# Side-chain substitutions in a minibinder for a Shewanella GyrI-like protein

The site on the target, a GyrI-like domain-containing protein from Shewanella, mixes nonpolar patches with acidic side chains and exposed backbone. A binder must cover the patches without stranding polar groups that would otherwise meet water. All structures and binding effects described here came from computational prediction, not laboratory measurement.

Target sequence: MKLIHLDDKQIHGLKVRTNNAAEMQPASGKIGPLWQQFHARYGSRLNAGTPVYGVYHEYQSDMHADFSVLAGTTADSLAAASADNAMAEVTLVAGDYLQFSAEGEMPGSVIDLWGRVWAYFASADCPYRRRYLTDFECYPNDSRVEICIGVVG

Starting binder, a 93-residue helical design: NNERKKLLFARFLRKVQRFIYSNNGSNKKEIAKRLEKQFERFLKKLPGIDPGDKDELTKLFREYLKVYEESDDEEELEKMLEKIFEYFKKIIQ

The two are predicted to dock like this:
Amino acid sequence: MKLIHLDDKQIHGLKVRTNNAAEMQPASGKIGPLWQQFHARYGSRLNAGTPVYGVYHEYQSDMHADFSVLAGTTADSLAAASADNAMAEVTLVAGDYLQFSAEGEMPGSVIDLWGRVWAYFASADCPYRRRYLTDFECYPNDSRVEICIGVVG
Amino acid sequence: NNERKKLLFARFLRKVQRFIYSNNGSNKKEIAKRLEKQFERFLKKLPGIDPGDKDELTKLFREYLKVYEESDDEEELEKMLEKIFEYFKKIIQ
């Protein structure tokens, strides 16, 4: 885990609006179908060097209320798909982030990593407050995941 | 807290679905072996679940993986994940 500062970064892809109650039910979950659609539409353009992002944003308040999820990549990675009027975008808001990272086989590595993230922020001694503007998963390749949580700087 | 456990479990199942969709057309048998190991590791990290319940969850997940290996029936796969999650909700109450 390390504190990093990020500049604004624009991510393009497909978006859904959801909440944790919906995601706890397989029939009503929207994040799974979101990723299915993303890979069906853009998967052939994603090579080993193309970063893939899962962005949590548009929080109603915090993680216990409604939020949006965008599955996407950088604009230059989707340049050939620029004519797609259904494409959504989000800006990873500039500021301080706590970056957690893991190497290993997916999906276990990202699941374990989220467990670490939640445990860290659940600690009564946690010195950081979450901003709830943008938080994201970044997959720079098939064996690495980074989770960046926006914090008050 | 039982709500956090339910959320973690649901998200595990969603990450499994995403992984399967991302690797469509890949070696299903190898993917299934990987997912089974990861499910067992995940259950070991969840506190407060009796060993008998862990065994039953593992059995149900293996049945899901068997159907995944042998068929492309997405509706049956979704129903099986729902059964796994409903069982988990009952034991976690």

Each trial altered the best design so far and was compared with it. Substitutions were always in the binder and were carried forward only where stated.

## Trial 1

Leucine, glutamine and serine went in place of Arg4, Phe19 and Lys45. Arg4 had grazed target Trp118, Phe19 had rested on target Met106 and Pro107, and Lys45 had paired with target Asp112. The variant showed a predicted loss of affinity and had no reliable pose. Removing nonpolar cover and a salt bridge together may have been responsible.

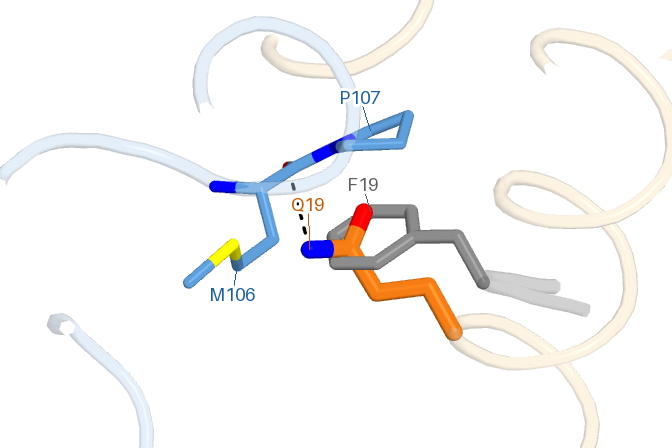
Glutamine in place of Phe19 near target Met106 and Pro107, with the old side chain gray, the new one orange and target residues blue. Throughout, dashed lines are the polar contacts of just the one model drawn; the discussion ignores those that don't recur across predictions.

## Trial 2

Lysine, glutamate and arginine went in place of Arg34, Arg62 and Phe85. Arg34 had paired with target Glu105, Phe85 had covered target Met24 and Pro26, and Arg62 had no lasting contact. The combination was predicted to be detrimental to binding. No dependable pose emerged, leaving the cause unresolved.

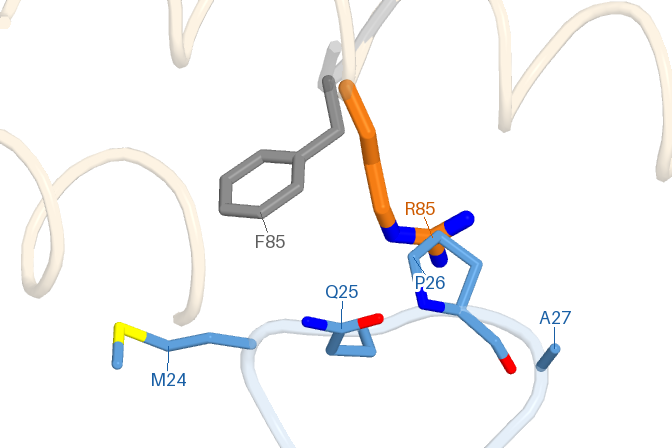
Arginine in place of Phe85, overlaid on the earlier pose near target Met24 and Pro26.

## Trial 3

Lysine went in place of Leu35, which lay against target Pro107, and tryptophan in place of Leu81, which brushed target Pro26. The modelled interaction was weaker, and the binder's placement uncertain. A charge against proline or excess bulk could have interfered.

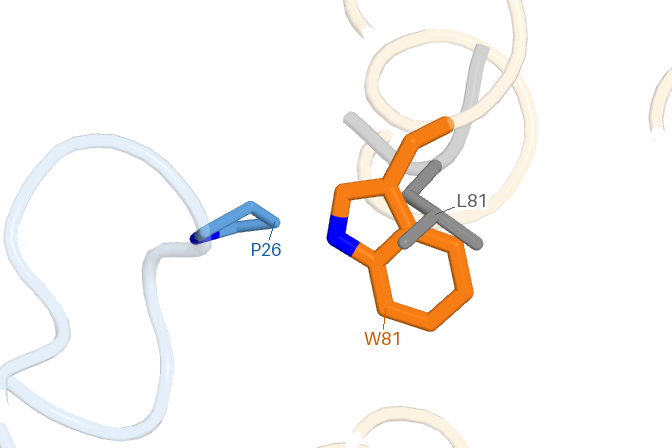
Tryptophan in place of Leu81, overlaid on the earlier pose near target Pro26.

## Trial 4

Tyrosine went in place of Lys89, which scarcely reached target Gln25. The predicted effect on target engagement was a large improvement, and the substitution was kept. Tyr89 lay against target Met24 and hydrogen-bonded to its backbone, suggesting that a ring bearing a hydroxyl suited this partly polar surface. Elsewhere, binder Lys15 gained a hydrogen bond to target Tyr56, while binder Arg18 lost its bonds to target Glu137 and Tyr139.

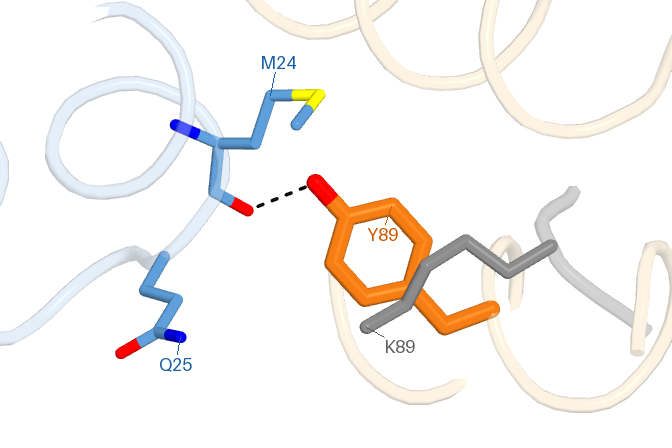
Tyrosine in place of Lys89 beside target Met24 and Gln25.

## Trial 5

Glutamate, glutamine and histidine went in place of Arg4, Arg14 and Arg18. Arg4 had skimmed target Trp118, Arg14 had bonded to target Glu23 and the Gln25 backbone, and Arg18 had rested on target Trp35 and Tyr139. Predicted binding improved, and all three were kept. Gln14 hydrogen-bonded to target Glu23 and met Ile31 and Gly32. His18 retained the aromatic contacts and added hydrogen bonding to target His39, while Glu4 made no stable contact. Shorter side chains may have fitted more snugly, although none was tested alone.

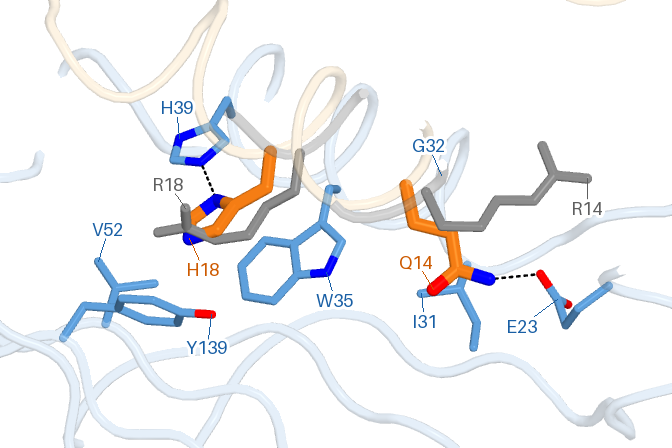
Glutamine and histidine in place of Arg14 and Arg18, near target Glu23, Ile31, Trp35, His39 and Tyr139.

## Trial 6

Tryptophan went in place of Phe19, which touched target Met106, Pro107 and Tyr139. Compared with the best design so far, the variant lost predicted affinity. Trp19 retained those neighbours and reached target Asp142, but binder His18 lost its backbone hydrogen bond to target His39. The larger ring may have nudged the helix.

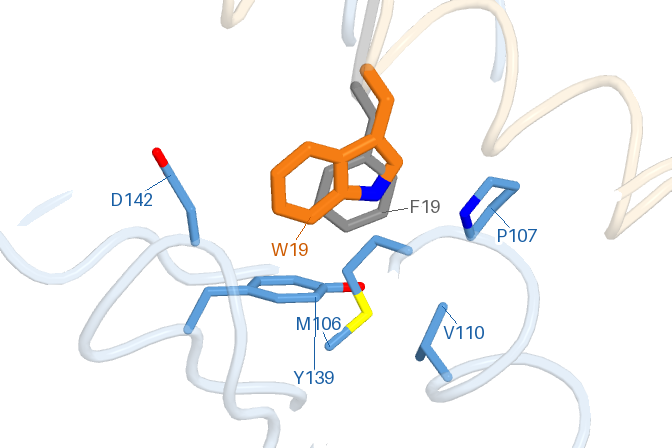
Tryptophan in place of Phe19 among target Met106, Pro107, Tyr139 and Asp142.

## Trial 7

Phenylalanine, asparagine and arginine went in place of Tyr21, Gln38 and Lys45. Tyr21 had touched target Gln36 and His39, Gln38 had spanned target Glu105 to Gly108, and Lys45 had paired with target Asp112. Together they were predicted to harm binding. Phe21 and Arg45 preserved their contacts, but Asn38 lost target Glu105 and Met106, and binder Tyr89 left target Met24. No single cause was isolated.

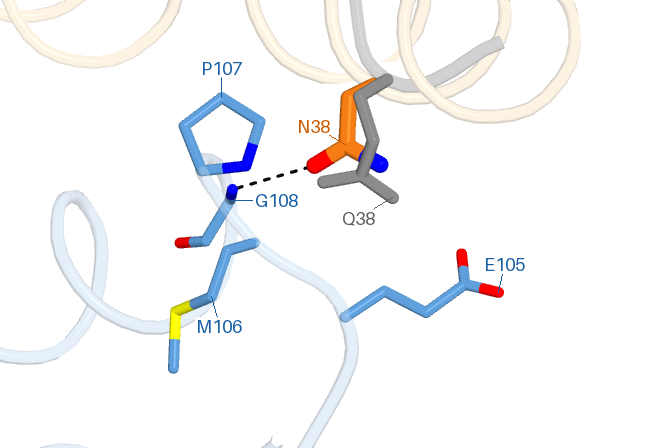
Asparagine in place of Gln38 beside target Glu105 to Gly108.

## Trial 8

Leucine went in place of Glu74, which leaned on target Gln36. The computed interaction roughly matched that of the best design so far. Leu74 made the same contact, so charge seemed to matter little here.

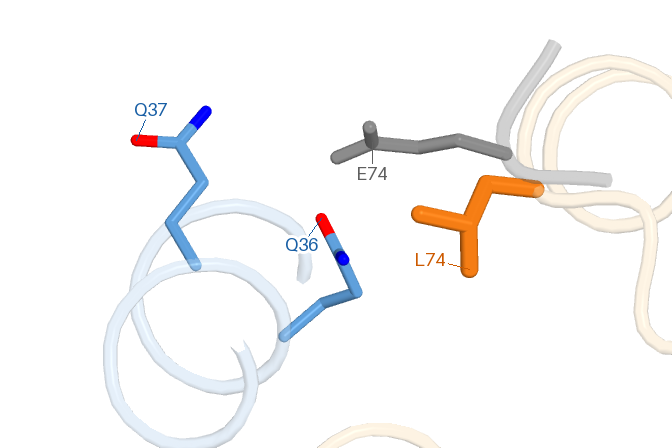
Leucine in place of Glu74 near target Gln36 and Gln37.

## Trial 9

Isoleucine, tyrosine and asparagine went in place of Lys6, Gln17 and Tyr21. These had contacted target Met24, Gly32, and the Gln36 and His39 pair, respectively. Predicted engagement was greatly reduced. Ile6 stayed on target Met24, but the pose shifted: Tyr17 found no stable partner, Asn21 only grazed target Gln36, and binder Lys15 lost its salt bridge to target Glu137. Moving aromatic bulk from position 21 to 17 plausibly unseated the first helix.

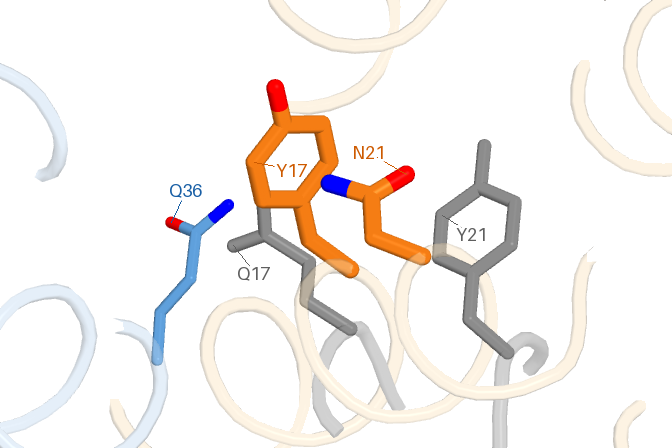
Asparagine and tyrosine in place of Tyr21 and Gln17 near target Gln36, with the old binder overlaid on the new pose.

## Trial 10

Histidine went in place of Gln17, which rested on target Gly32. Modelled binding weakened. His17 added a hydrogen bond to that glycine's backbone, but binder His18 lost its backbone bond to target His39, and binder Gln38 left target Met106. A rigid ring here may have disturbed the wider fit.

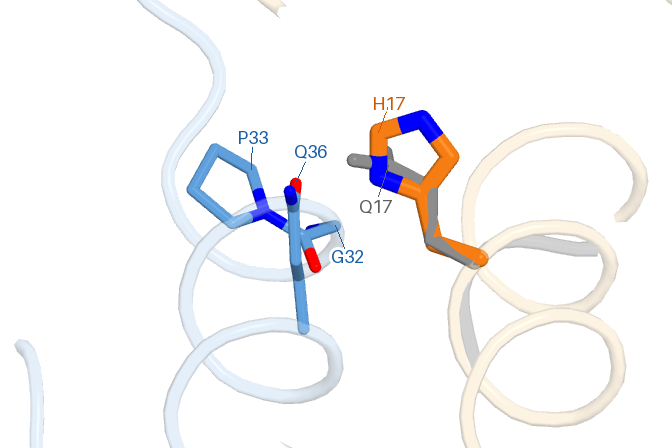
Histidine in place of Gln17 near target Gly32, Pro33 and Gln36.

## Trial 11

Alanine went in place of Lys6, which touched target Met24. Predicted affinity was essentially unchanged. Ala6 still reached that methionine, suggesting that the long, charged side chain was dispensable. Binder Tyr89 switched from target Met24 to Gln25 without evident net cost.

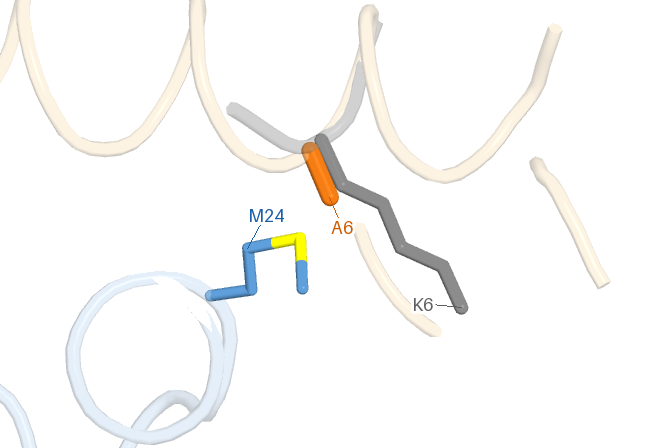
Alanine in place of Lys6 beside target Met24.

## Trial 12

Threonine and glutamine went in place of Glu82 and Phe85, both of which lay on target Pro26. The pair was predicted to benefit binding and was carried forward. Both retained the proline contact, and Gln85 hydrogen-bonded to the backbone of target Met24, as phenylalanine's side chain could not. That bond may have helped, although the substitutions were not separated.

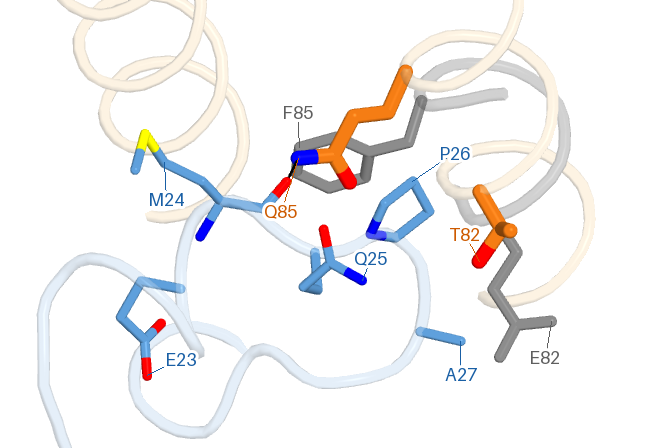
Glutamine and threonine in place of Phe85 and Glu82, near target Met24 and Pro26.

## Trial 13

Aspartate, arginine and lysine went in place of Gln38, Glu78 and Glu86. Gln38 had hydrogen-bonded to target Glu105 and the Gly108 backbone while covering Met106 and Pro107. Glu78 had brushed target Gln36, and Glu86 had touched target Pro26. The variant formed a weaker predicted interaction. Arg78 and Lys86 preserved their contacts, whereas Asp38 held only target Gly108, possibly because target Glu105 repelled it.

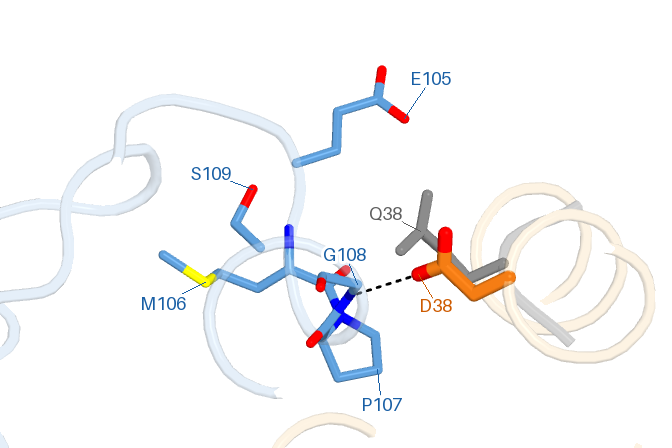
Aspartate in place of Gln38 beside target Glu105 to Ser109.

## Trial 14

Histidine went in place of Gln14, which met target Glu23, Ile31 and Gly32, and glycine in place of Ser22, which touched target His39. Computed engagement fell sharply. His14 retained its partners, Gly22 nearly lost target His39, and binder Gln85 lost its bond to target Met24. Glycine may have loosened the end of the first helix, but the contacts did not explain so large a drop.

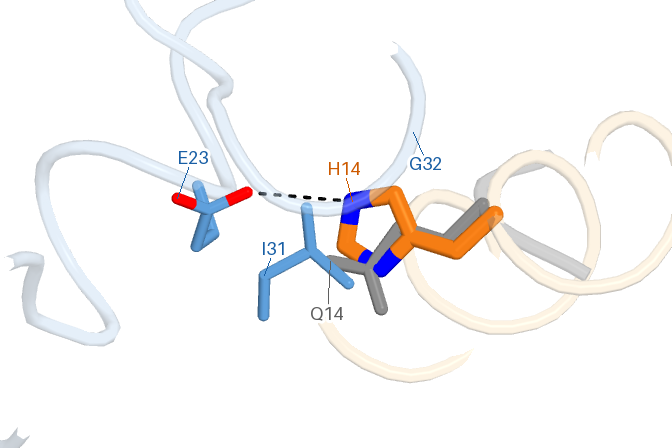
Histidine in place of Gln14 near target Glu23, Ile31 and Gly32.

## Trial 15

Tyrosine went in place of His18, and threonine in place of both Ser22 and Gln85. His18 had touched target Trp35, His39 and Tyr139, Ser22 target His39, and Gln85 target Met24 and Pro26. Predicted binding weakened. Thr22 preserved its contact, but Tyr18 traded target Tyr139 for Gln36 and lost the backbone bond to His39, while Thr85 no longer bonded to target Met24. Tyrosine may have been too large, or threonine too short at 85.

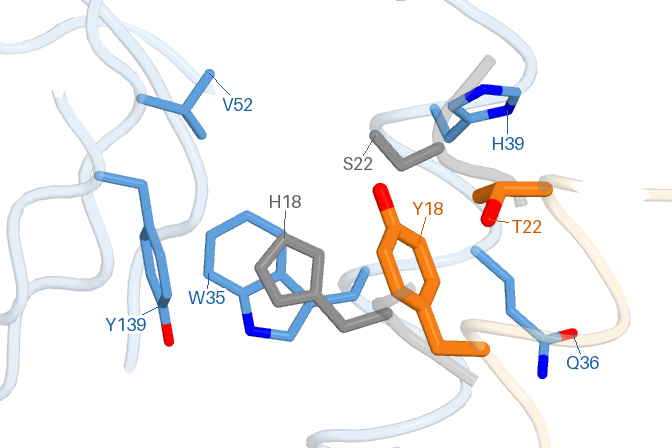
Tyrosine and threonine in place of His18 and Ser22, near target Trp35, Gln36, His39 and Tyr139.

## Trial 16

Arginine, asparagine and glutamine went in place of Lys37, Gln38 and Glu74. Lys37 had lacked a stable partner, Gln38 had spanned target Glu105 to Gly108, and Glu74 had hydrogen-bonded to target Gln36. The variant gained predicted affinity and became the best design so far. Arg37 formed a salt bridge with target Glu105, and Gln74 retained its hydrogen bond. Unlike in trial 7, Asn38 bonded to both target Glu105 and Gly108, perhaps because Arg37 held the glutamate within reach.

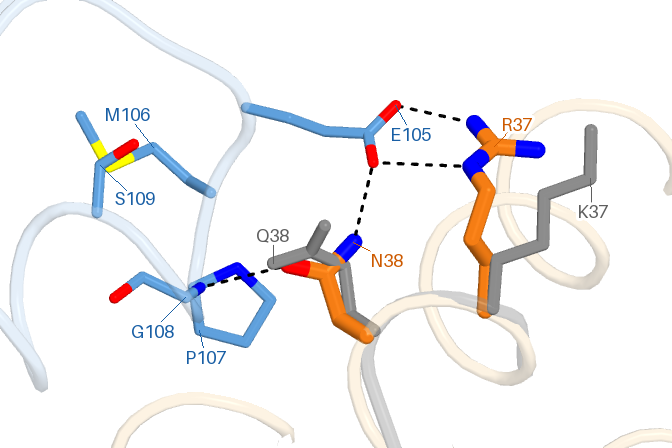
Asparagine and arginine in place of Gln38 and Lys37, beside target Glu105 to Ser109.

## Trial 17

Arginine went in place of Gln85, which touched target Pro26 and bonded to the Met24 backbone. The substitution was predicted to be about neutral. Arg85 stayed on the proline and hydrogen-bonded to target Ser28 instead, apparently an even exchange. Arginine here was thus not necessarily what spoiled trial 2.

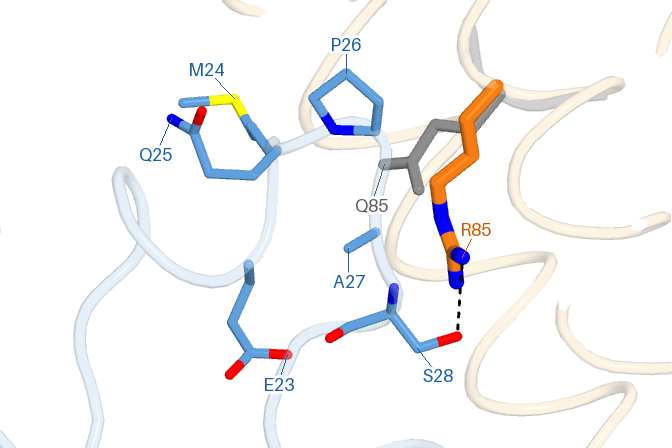
Arginine in place of Gln85 near target Met24, Pro26 and Ser28.

## Trial 18

Lysine went in place of Asn38, which touched target Pro107 and hydrogen-bonded to target Glu105 and the Gly108 backbone. The modelled interaction was far weaker. Lys38 merely touched target Gly108, binder Arg37 lost its salt bridge, and binder Phe42 left target Ile111. Despite the nearby acid, a long cation seemed unable to replace a compact amide.

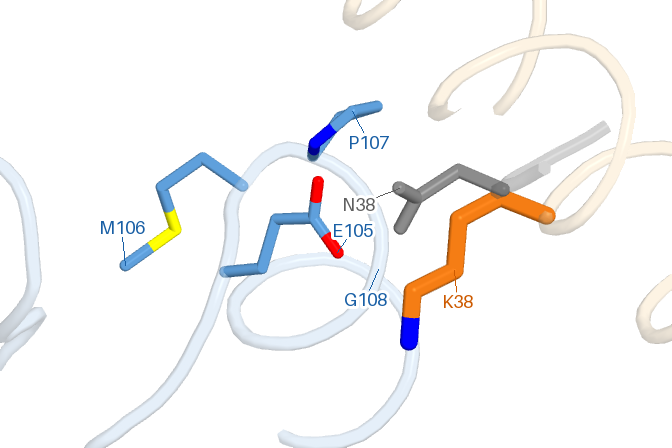
Lysine in place of Asn38 beside target Glu105 to Gly108.

## What the predictions favor

The best design overall came from trial 16 and combined the substitutions of trials 4, 5, 12 and 16. Its interface was confidently modelled, and its predicted binding far exceeded that of the start.

Final binder: NNEEKKLLFARFLQKVQHFIYSNNGSNKKEIAKRLERNFERFLKKLPGIDPGDKDELTKLFREYLKVYEESDDQEELEKMLTKIQEYFYKIIQ

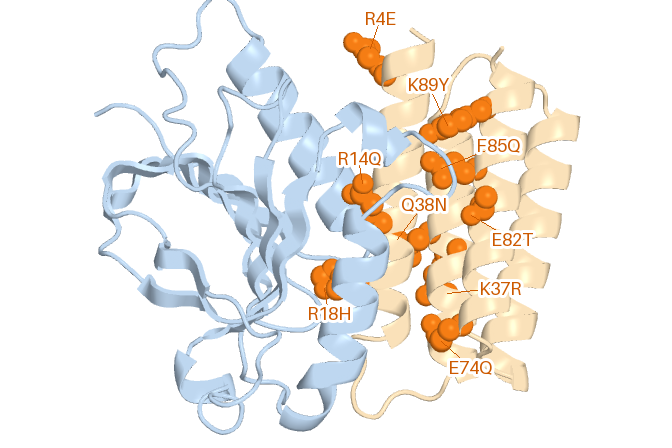
The final complex, with the target pale blue, the binder pale orange and side chains that differ from the start as orange spheres.

The predictions favored nonpolar binder residues (Phe12, Phe19, Leu35 and Phe42) over target Pro107 and Ile111, with cations at binder positions 15, 37, 41 and 45 meeting target Glu137, Glu105 and Asp112. Position 38 suited a neutral amide that bonded to target Glu105 and the Gly108 backbone. Along the first helix, the favored arrangement set Gln14, Gln17, His18 and Tyr21 against the target surface around Gly32, Trp35 and Gln36, although several of these were changed only in combination.

The clearest single predicted gain came from binder Tyr89 against target Met24, and nearby position 85 accepted a long hydrogen-bond donor. Positions 6 and 74 tolerated nonpolar replacements. The predictions argued against charge at 38, rings at 17 and a larger ring at 19, and, less certainly, against glycine at 22 or polar residues at 19 and 35.